Mutating a nanobody against an endonuclease/exonuclease/phosphatase domain-containing protein

The starting design was a nanobody of 125 residues that sat against a helix of its target, an endonuclease/exonuclease/phosphatase domain-containing protein, and reached over to a neighbouring strand and loops.

Target sequence: MSNLKKILLSLMICGATVSWAKEFKIMTYNIYGGRLTDGQKLGESIKPYGPDFVSLQEVDKFTKRSNFRDITSDIAKVLGYDYYFFKKSRDYDGGEYGISFISKYPLEKIYTYELPSEGVEKRQLIVAELSKKTFGKKVLVMNTHLDFKQQIKPEEMESLDLLTKFFDKDDIKFLSGDFNFLPTTKYYEEITKDWRDTYMESNASGVRTLSDPRIDYIFGSQSKKWKVKSSYFINDATQDWTKLSDHLPYMTILDIK

Starting nanobody: EVQLVESGGGVVQPGGSLRLSCAASGFTFSEYEMSWVRQAPGKGPEWVSSISKSGFFALYADSVKGRFTISRDNSKNTLYLQMNSLRPEDTALYYCARDVYVVSGFGSSVYAEHSSQGTLVTVSS

Here is the predicted structure of the unmutated complex.
């Protein structure tokens, strides 16, 4: 520890840099359309946990029930982040309803794909490609909100498998969102053949916060270039988190190597 | 050993149609996503279309969307590409491939672990 800090400081003084594993904090949060609160309060509630990237589901944009607010933008402003994106899943209540993300770090590209969908809500996969300057390599963070209806789930799962393989197999990829399936399902068994569940890779050092049901995940690609430091659902005594949403935020803290 | 053998190429007039086939052997076909990739003279490979394992979901390059249809018959271990409303810019060597990946950004370069030799499609008057 102290010797490594001395070496790093010496290299910086001489104009050389030594690259270390860099921490990356990802949160996924289904915010229930902001029906129980607003973007200001949601932003203030999550800010102390310091997420670098936030994937949001059930996001209102300019709806009457949100007082015509852009909830994604409001949360981003509270976090102090300039990079965010909203994808519409349907028209709703005089505005739009969908999924979004917010990033501390600059984006190189944004990709959007419509998944197999039933009814008026078009299910989406959105992908943020971070600038290589952030981690010295390509990192992708993906957000989805799968249907709770079982009859469309097989098509959604096959589409996710195909779409996510469309990126370089060696890229560092994180697939986050509300998947609407439990860890006991065949869908979880299927996805974890190719994806690492950050919750299950958490440090076993202490209490895990369990969401009941656990249907919100952050999965990571098969790669030795990253590891989980810790993961948890946020449900501490700082407030009544059930006043914010019917879901808890899920956060994973990663080292990018 | 993985083998992919395509057929159905040929010369066709603009606005015409062709159907490409790709016979697969040496692996469990239904366990793999499949793709068509093309390479025009003097250009790098271009991803055309991909289809999921059971065929429930397909993706298309913007340049072919609405004109081309990918399909598969898992009982016959065969992949298909129906090409309609063909244009001169569709002239290329067409490959079927297993496990296609994007290399330099989405859609700009492709990588395949296994691919066929290619069948030539020429669209000219």

Residues are numbered sequentially along each chain, without an antibody numbering scheme. All structures and outcomes here were computed, and no affinity was measured.

The target helix offered both charged and hydrophobic side chains. Among the charged ones, E158 accepted hydrogen bonds from the binder's S52 and S54, while D161 and K165 formed salt bridges with the binder's K53 and E33, respectively. Binder F56 lay against target E155 and E158. Among the hydrophobic ones, L162 and L163 were covered by the binder's F57 and L59, and F166 by its W47, V102 and F106. Each design below was made by mutating the best nanobody so far, the running best.

The first design carried V100E/V102I, and predicted binding was about the same. V100 had only grazed target K165, and the glutamate found no lasting partner. I102 still rested on target F166 but lacked the valine's backbone hydrogen bonds to F166 and D168, a loss that did not show in the outcome. The starting design remained the running best.

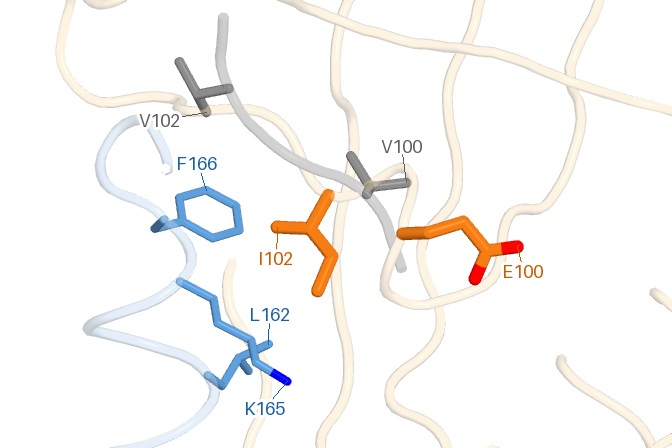
V100E/V102I near target L162, K165 and F166, with the old binder laid onto the new pose, old side chains in gray, new ones in orange and target residues in blue. These views use one predicted model apiece and draw its polar contacts as dashes; the description keeps to bonds found in a majority of the models.

With S104D/G105P, predicted binding was stronger. Neither serine nor aspartate at 104 held a steady contact, but proline settled against target Y111, which the glycine had merely brushed. Proline offers a nonpolar ring to an aromatic neighbour and restricts a flexible loop, so it was a plausible source of the gain, although the two mutations were not tested separately. Both were carried forward.

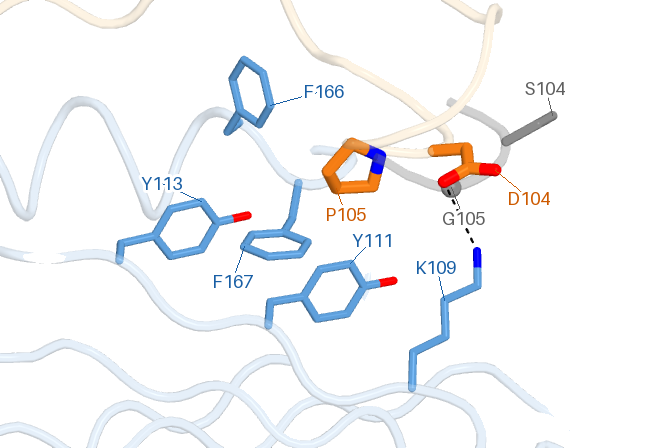
S104D/G105P near target K109, Y111 and F166, with the old binder laid onto the new pose.

F57R/P105M was expected to hurt greatly, and it was not kept. The variant could not be placed on the target with confidence, so only the old contacts offered clues. F57 had nestled among target P116, S159, L162 and L163, a largely nonpolar site that probably suited a charged arginine poorly. Methionine also removed the proline ring from beside target Y111, and either change could have mattered.

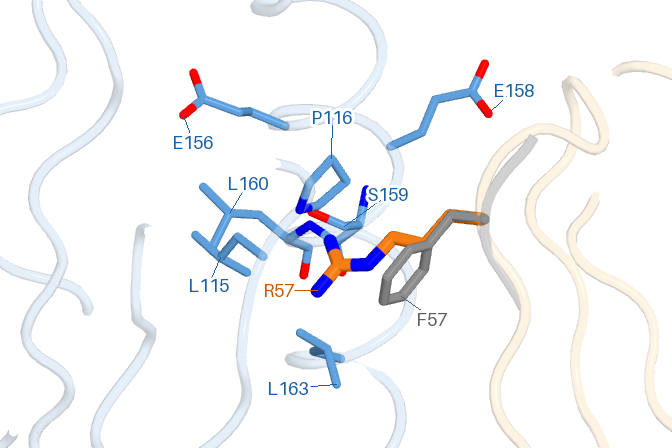
F57R near target P116, S159 and L163, with the variant laid onto the earlier design's pose.

The design with F56L/F57L/F106V was expected to be a far weaker binder, leaving the running best unchanged. F56 had been touching target E155, F57 the site around L162 and L163, and F106 now Y111. No reliable arrangement emerged for the replacements. All were hydrophobic but smaller, which suggested that size or aromatic shape mattered in at least one of these positions.

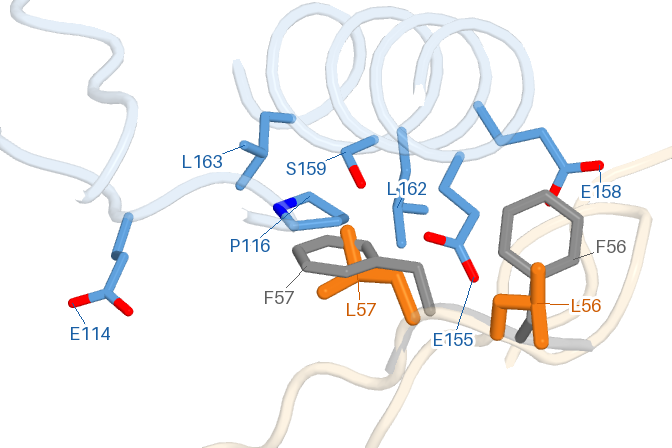
F56L/F57L with target P116, E155, L162 and L163.

S54L/F106S was expected to help, and it became the running best. Leucine gave up the serine's side-chain hydrogen bond to target E158, but kept the backbone one and leaned against that glutamate. The backbone of binder F56 gained a hydrogen bond to E158 as well. S106 let go of target Y111, so a ring at 106 was dispensable in this setting. A closer fit around E158 may have outweighed the lost contacts.

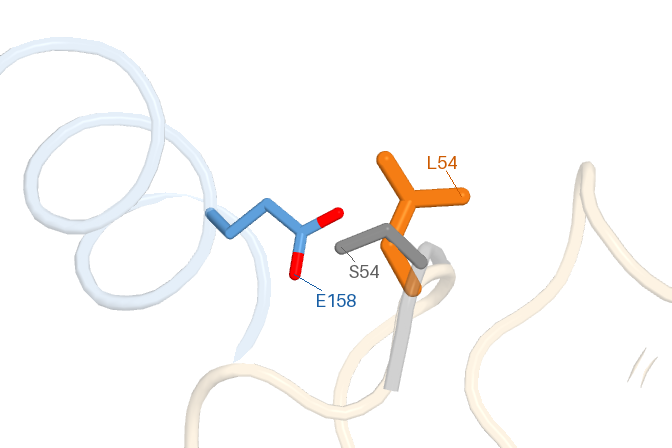
S54L beside target E158.

Predicted binding was weaker with Y101W/S106F, and both mutations were dropped. Y101 had lain against target K169, whereas tryptophan lay against F167 and D168, and a salt bridge between binder E113 and target K169 disappeared. The restored F106 made no lasting contact. Losing the hold on K169 may have cost more than was gained, even though binder F56 now reached target P154.

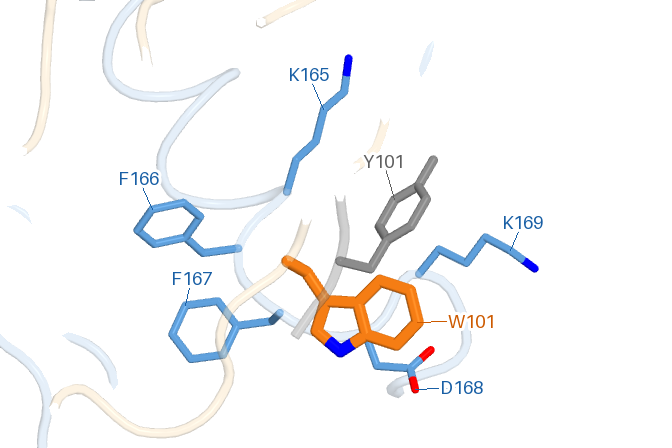
Y101W with target F167, D168 and K169.

The single mutation E33I gave stronger predicted binding and was kept. In the running best, E33 touched target L162 and sat near the like charge of D161, without the salt bridge to K165 it had made at the start. Isoleucine fitted against D161, L162 and K165, and binder F56 picked up target P154. The likely explanation was relief from charge repulsion together with better packing, since even charged side chains have carbon stems that a hydrophobic residue can cover.

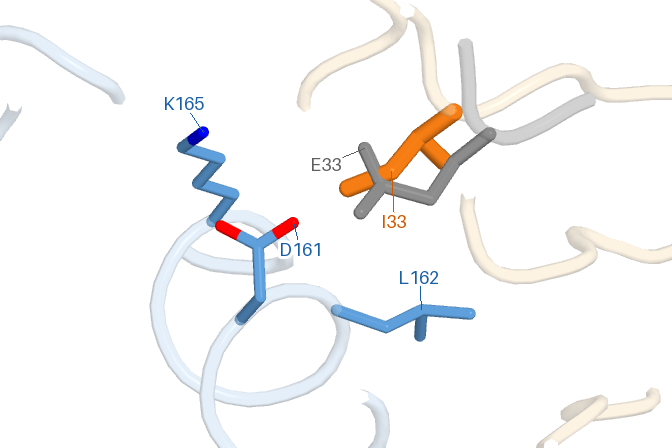
E33I with target D161, L162 and K165.

S52H/K53R made predicted binding far weaker and was discarded. S52 had been hydrogen bonded to target E158, and K53 had paired with D161 while lying near the positive K165. The variant's placement was too uncertain to read new contacts from it. Histidine may have been too bulky for the serine's place, though a cost from the arginine could not be excluded.

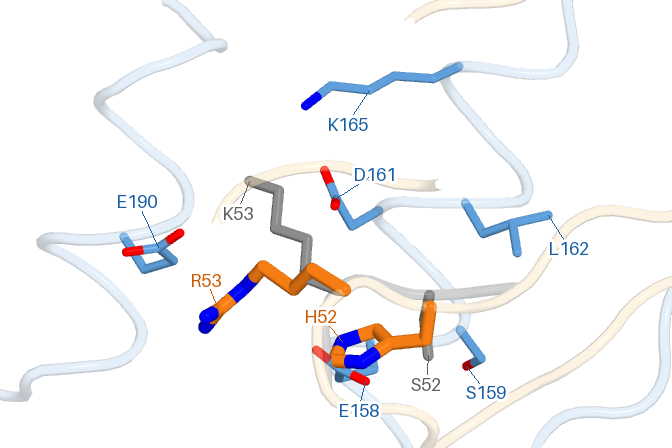
S52H/K53R near target E158, D161 and K165, with the variant laid onto the earlier design's pose.

The design carrying F56Y/A58T/S109D was expected to be a stronger binder, and all three mutations went forward. Tyrosine did what phenylalanine had done, lying along target P154, E155 and E158 with a backbone hydrogen bond to E158. Positions 58 and 109 had no persistent contact before or after. Binder P105 gained packing against target F166, but the contacts did not reveal which mutation was responsible.

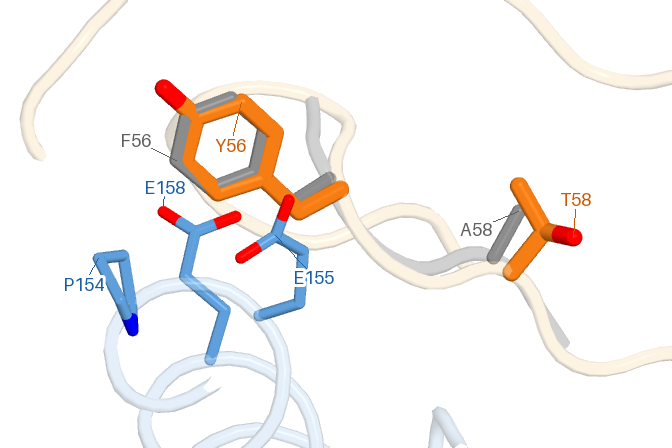
F56Y/A58T with target P154, E155 and E158.

For Y56R/Y101F/P105E, predicted binding was much weaker, so the running best stood. R56 kept the tyrosine's contacts and added a salt bridge to target E158, while binder G55 lost its backbone hydrogen bond to that residue. F101 stayed on target K169 and also touched F167 and D168. P105 had sat among target Y111, F166 and F167, but the glutamate met only K109. Leaving that aromatic cluster was a plausible cause, and the new salt bridge did not rescue the design.

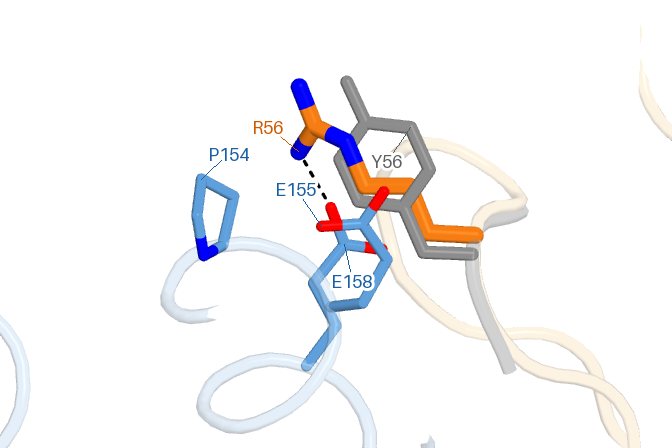
Y56R with target P154, E155 and E158.

S50L/L59K/P105A was expected to hurt badly and was set aside, having yielded no trustworthy model of the complex. S50 had touched target L162, L59 had covered L162, L163 and F166, and P105 had occupied the aromatic cluster. Leucine may have crowded position 50, lysine would have brought a charge onto a hydrophobic surface, and alanine offered less to pack with than proline. Their effects could not be separated.

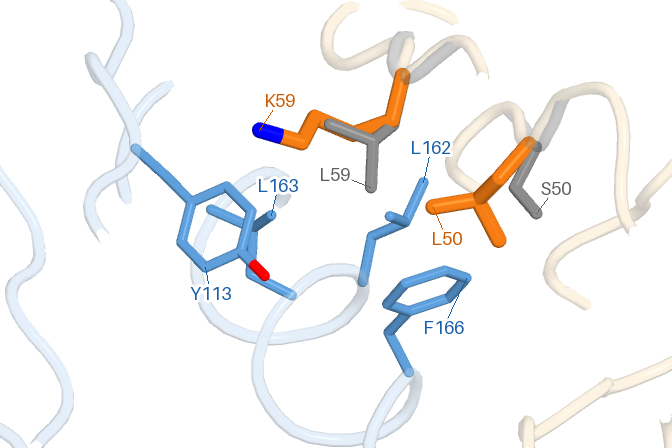
S50L/L59K near target L162, L163 and F166, with the variant laid onto the earlier design's pose.

With S52E/D104Y, the nanobody was expected to be a much weaker binder, and neither mutation was retained. Its position on the target was left unresolved. Glutamate at 52 would have replaced a small hydrogen bond donor with a larger, negative side chain next to target E158, which probably repelled it. D104 had only skimmed target K109, though a bulky tyrosine there might also have interfered.

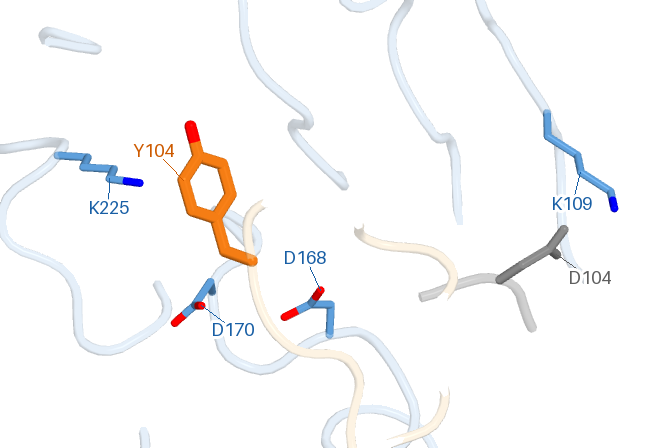
D104Y near target K109, D168 and D170, with the variant laid onto the earlier design's pose.

S52R/K53H gave far weaker predicted binding and was not adopted. Again there was no dependable placement. Arginine might seem a natural partner for target E158, yet histidine, glutamate and arginine at 52 had all accompanied large losses, which pointed to size more than charge. Each came with a second mutation, however, and here histidine probably gave up the salt bridge from K53 to target D161.

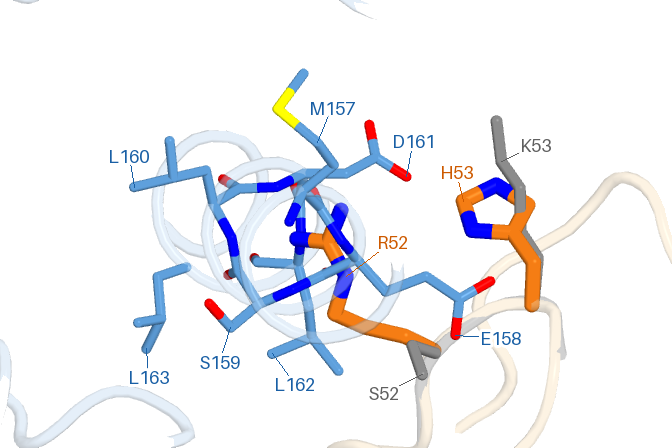
S52R/K53H near target E158, D161 and L162, with the variant laid onto the earlier design's pose.

L54R/S106G was expected to hurt, and the running best was retained. Arginine preserved the leucine's packing and backbone hydrogen bond with target E158 and added a salt bridge, while position 106 stayed clear of the target. As in the design with R56, binder G55 lost its backbone hydrogen bond to E158. An exposed salt bridge may have been poor compensation for that bond, or glycine at 106 may have loosened its loop.

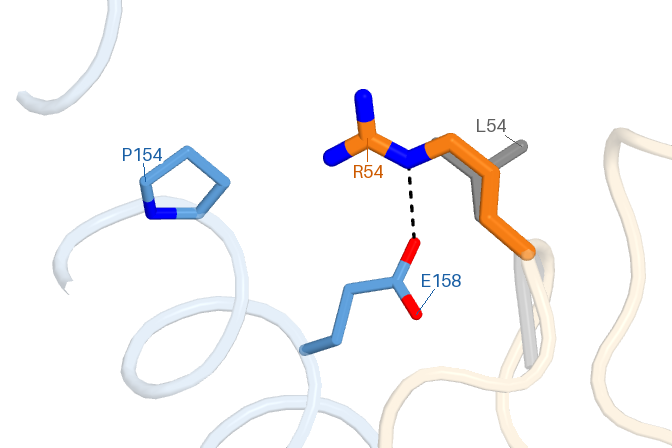
L54R with target P154 and E158.

The best design overall was the one made by adding F56Y/A58T/S109D. Relative to the start it carried E33I/S54L/F56Y/A58T/S104D/G105P/F106S/S109D. Its predicted binding was far stronger, and its interface was modelled with confidence.

Final nanobody: EVQLVESGGGVVQPGGSLRLSCAASGFTFSEYIMSWVRQAPGKGPEWVSSISKLGYFTLYADSVKGRFTISRDNSKNTLYLQMNSLRPEDTALYYCARDVYVVDPSGSDVYAEHSSQGTLVTVSS

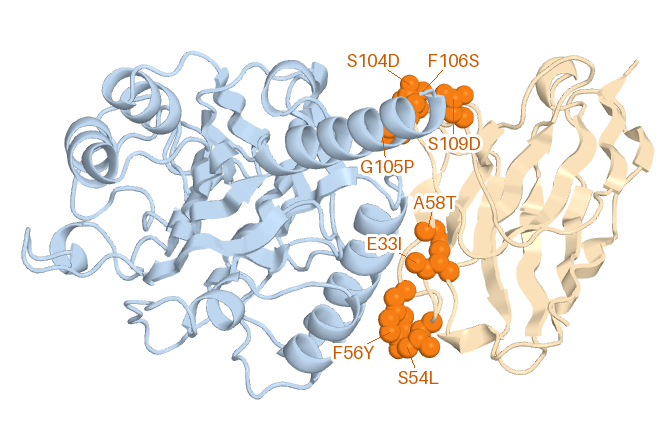
The whole final complex, with the target in pale blue, the binder in pale orange and the side chains that differ from the start as orange spheres.

Taken together, the predictions favored a binder that covered target L162, L163 and F166 with hydrophobic side chains, here I33, W47, F57, L59 and V102. The clearest evidence was for isoleucine over glutamate at 33, the only mutation tested alone. Around target E158, they favored a small hydrogen bond donor at binder position 52 and backbone hydrogen bonds from 54 to 56, with leucine at 54 and an aromatic ring at 56. Binder P105 against target Y111, F166 and F167, binder K53 paired with target D161, and binder Y101 on target K169 rounded out the preferred arrangement, while position 106 needed no large side chain.

The things to avoid were inferred mostly from combined mutations. The predictions disfavored an acid at binder position 33, bulk at 52, charge at 57 or 59, smaller side chains in place of the rings at 56 and 57, and replacement of the proline at 105. They also gave no support to arginine at 54 or 56, where a new salt bridge to target E158 came with the loss of a backbone hydrogen bond.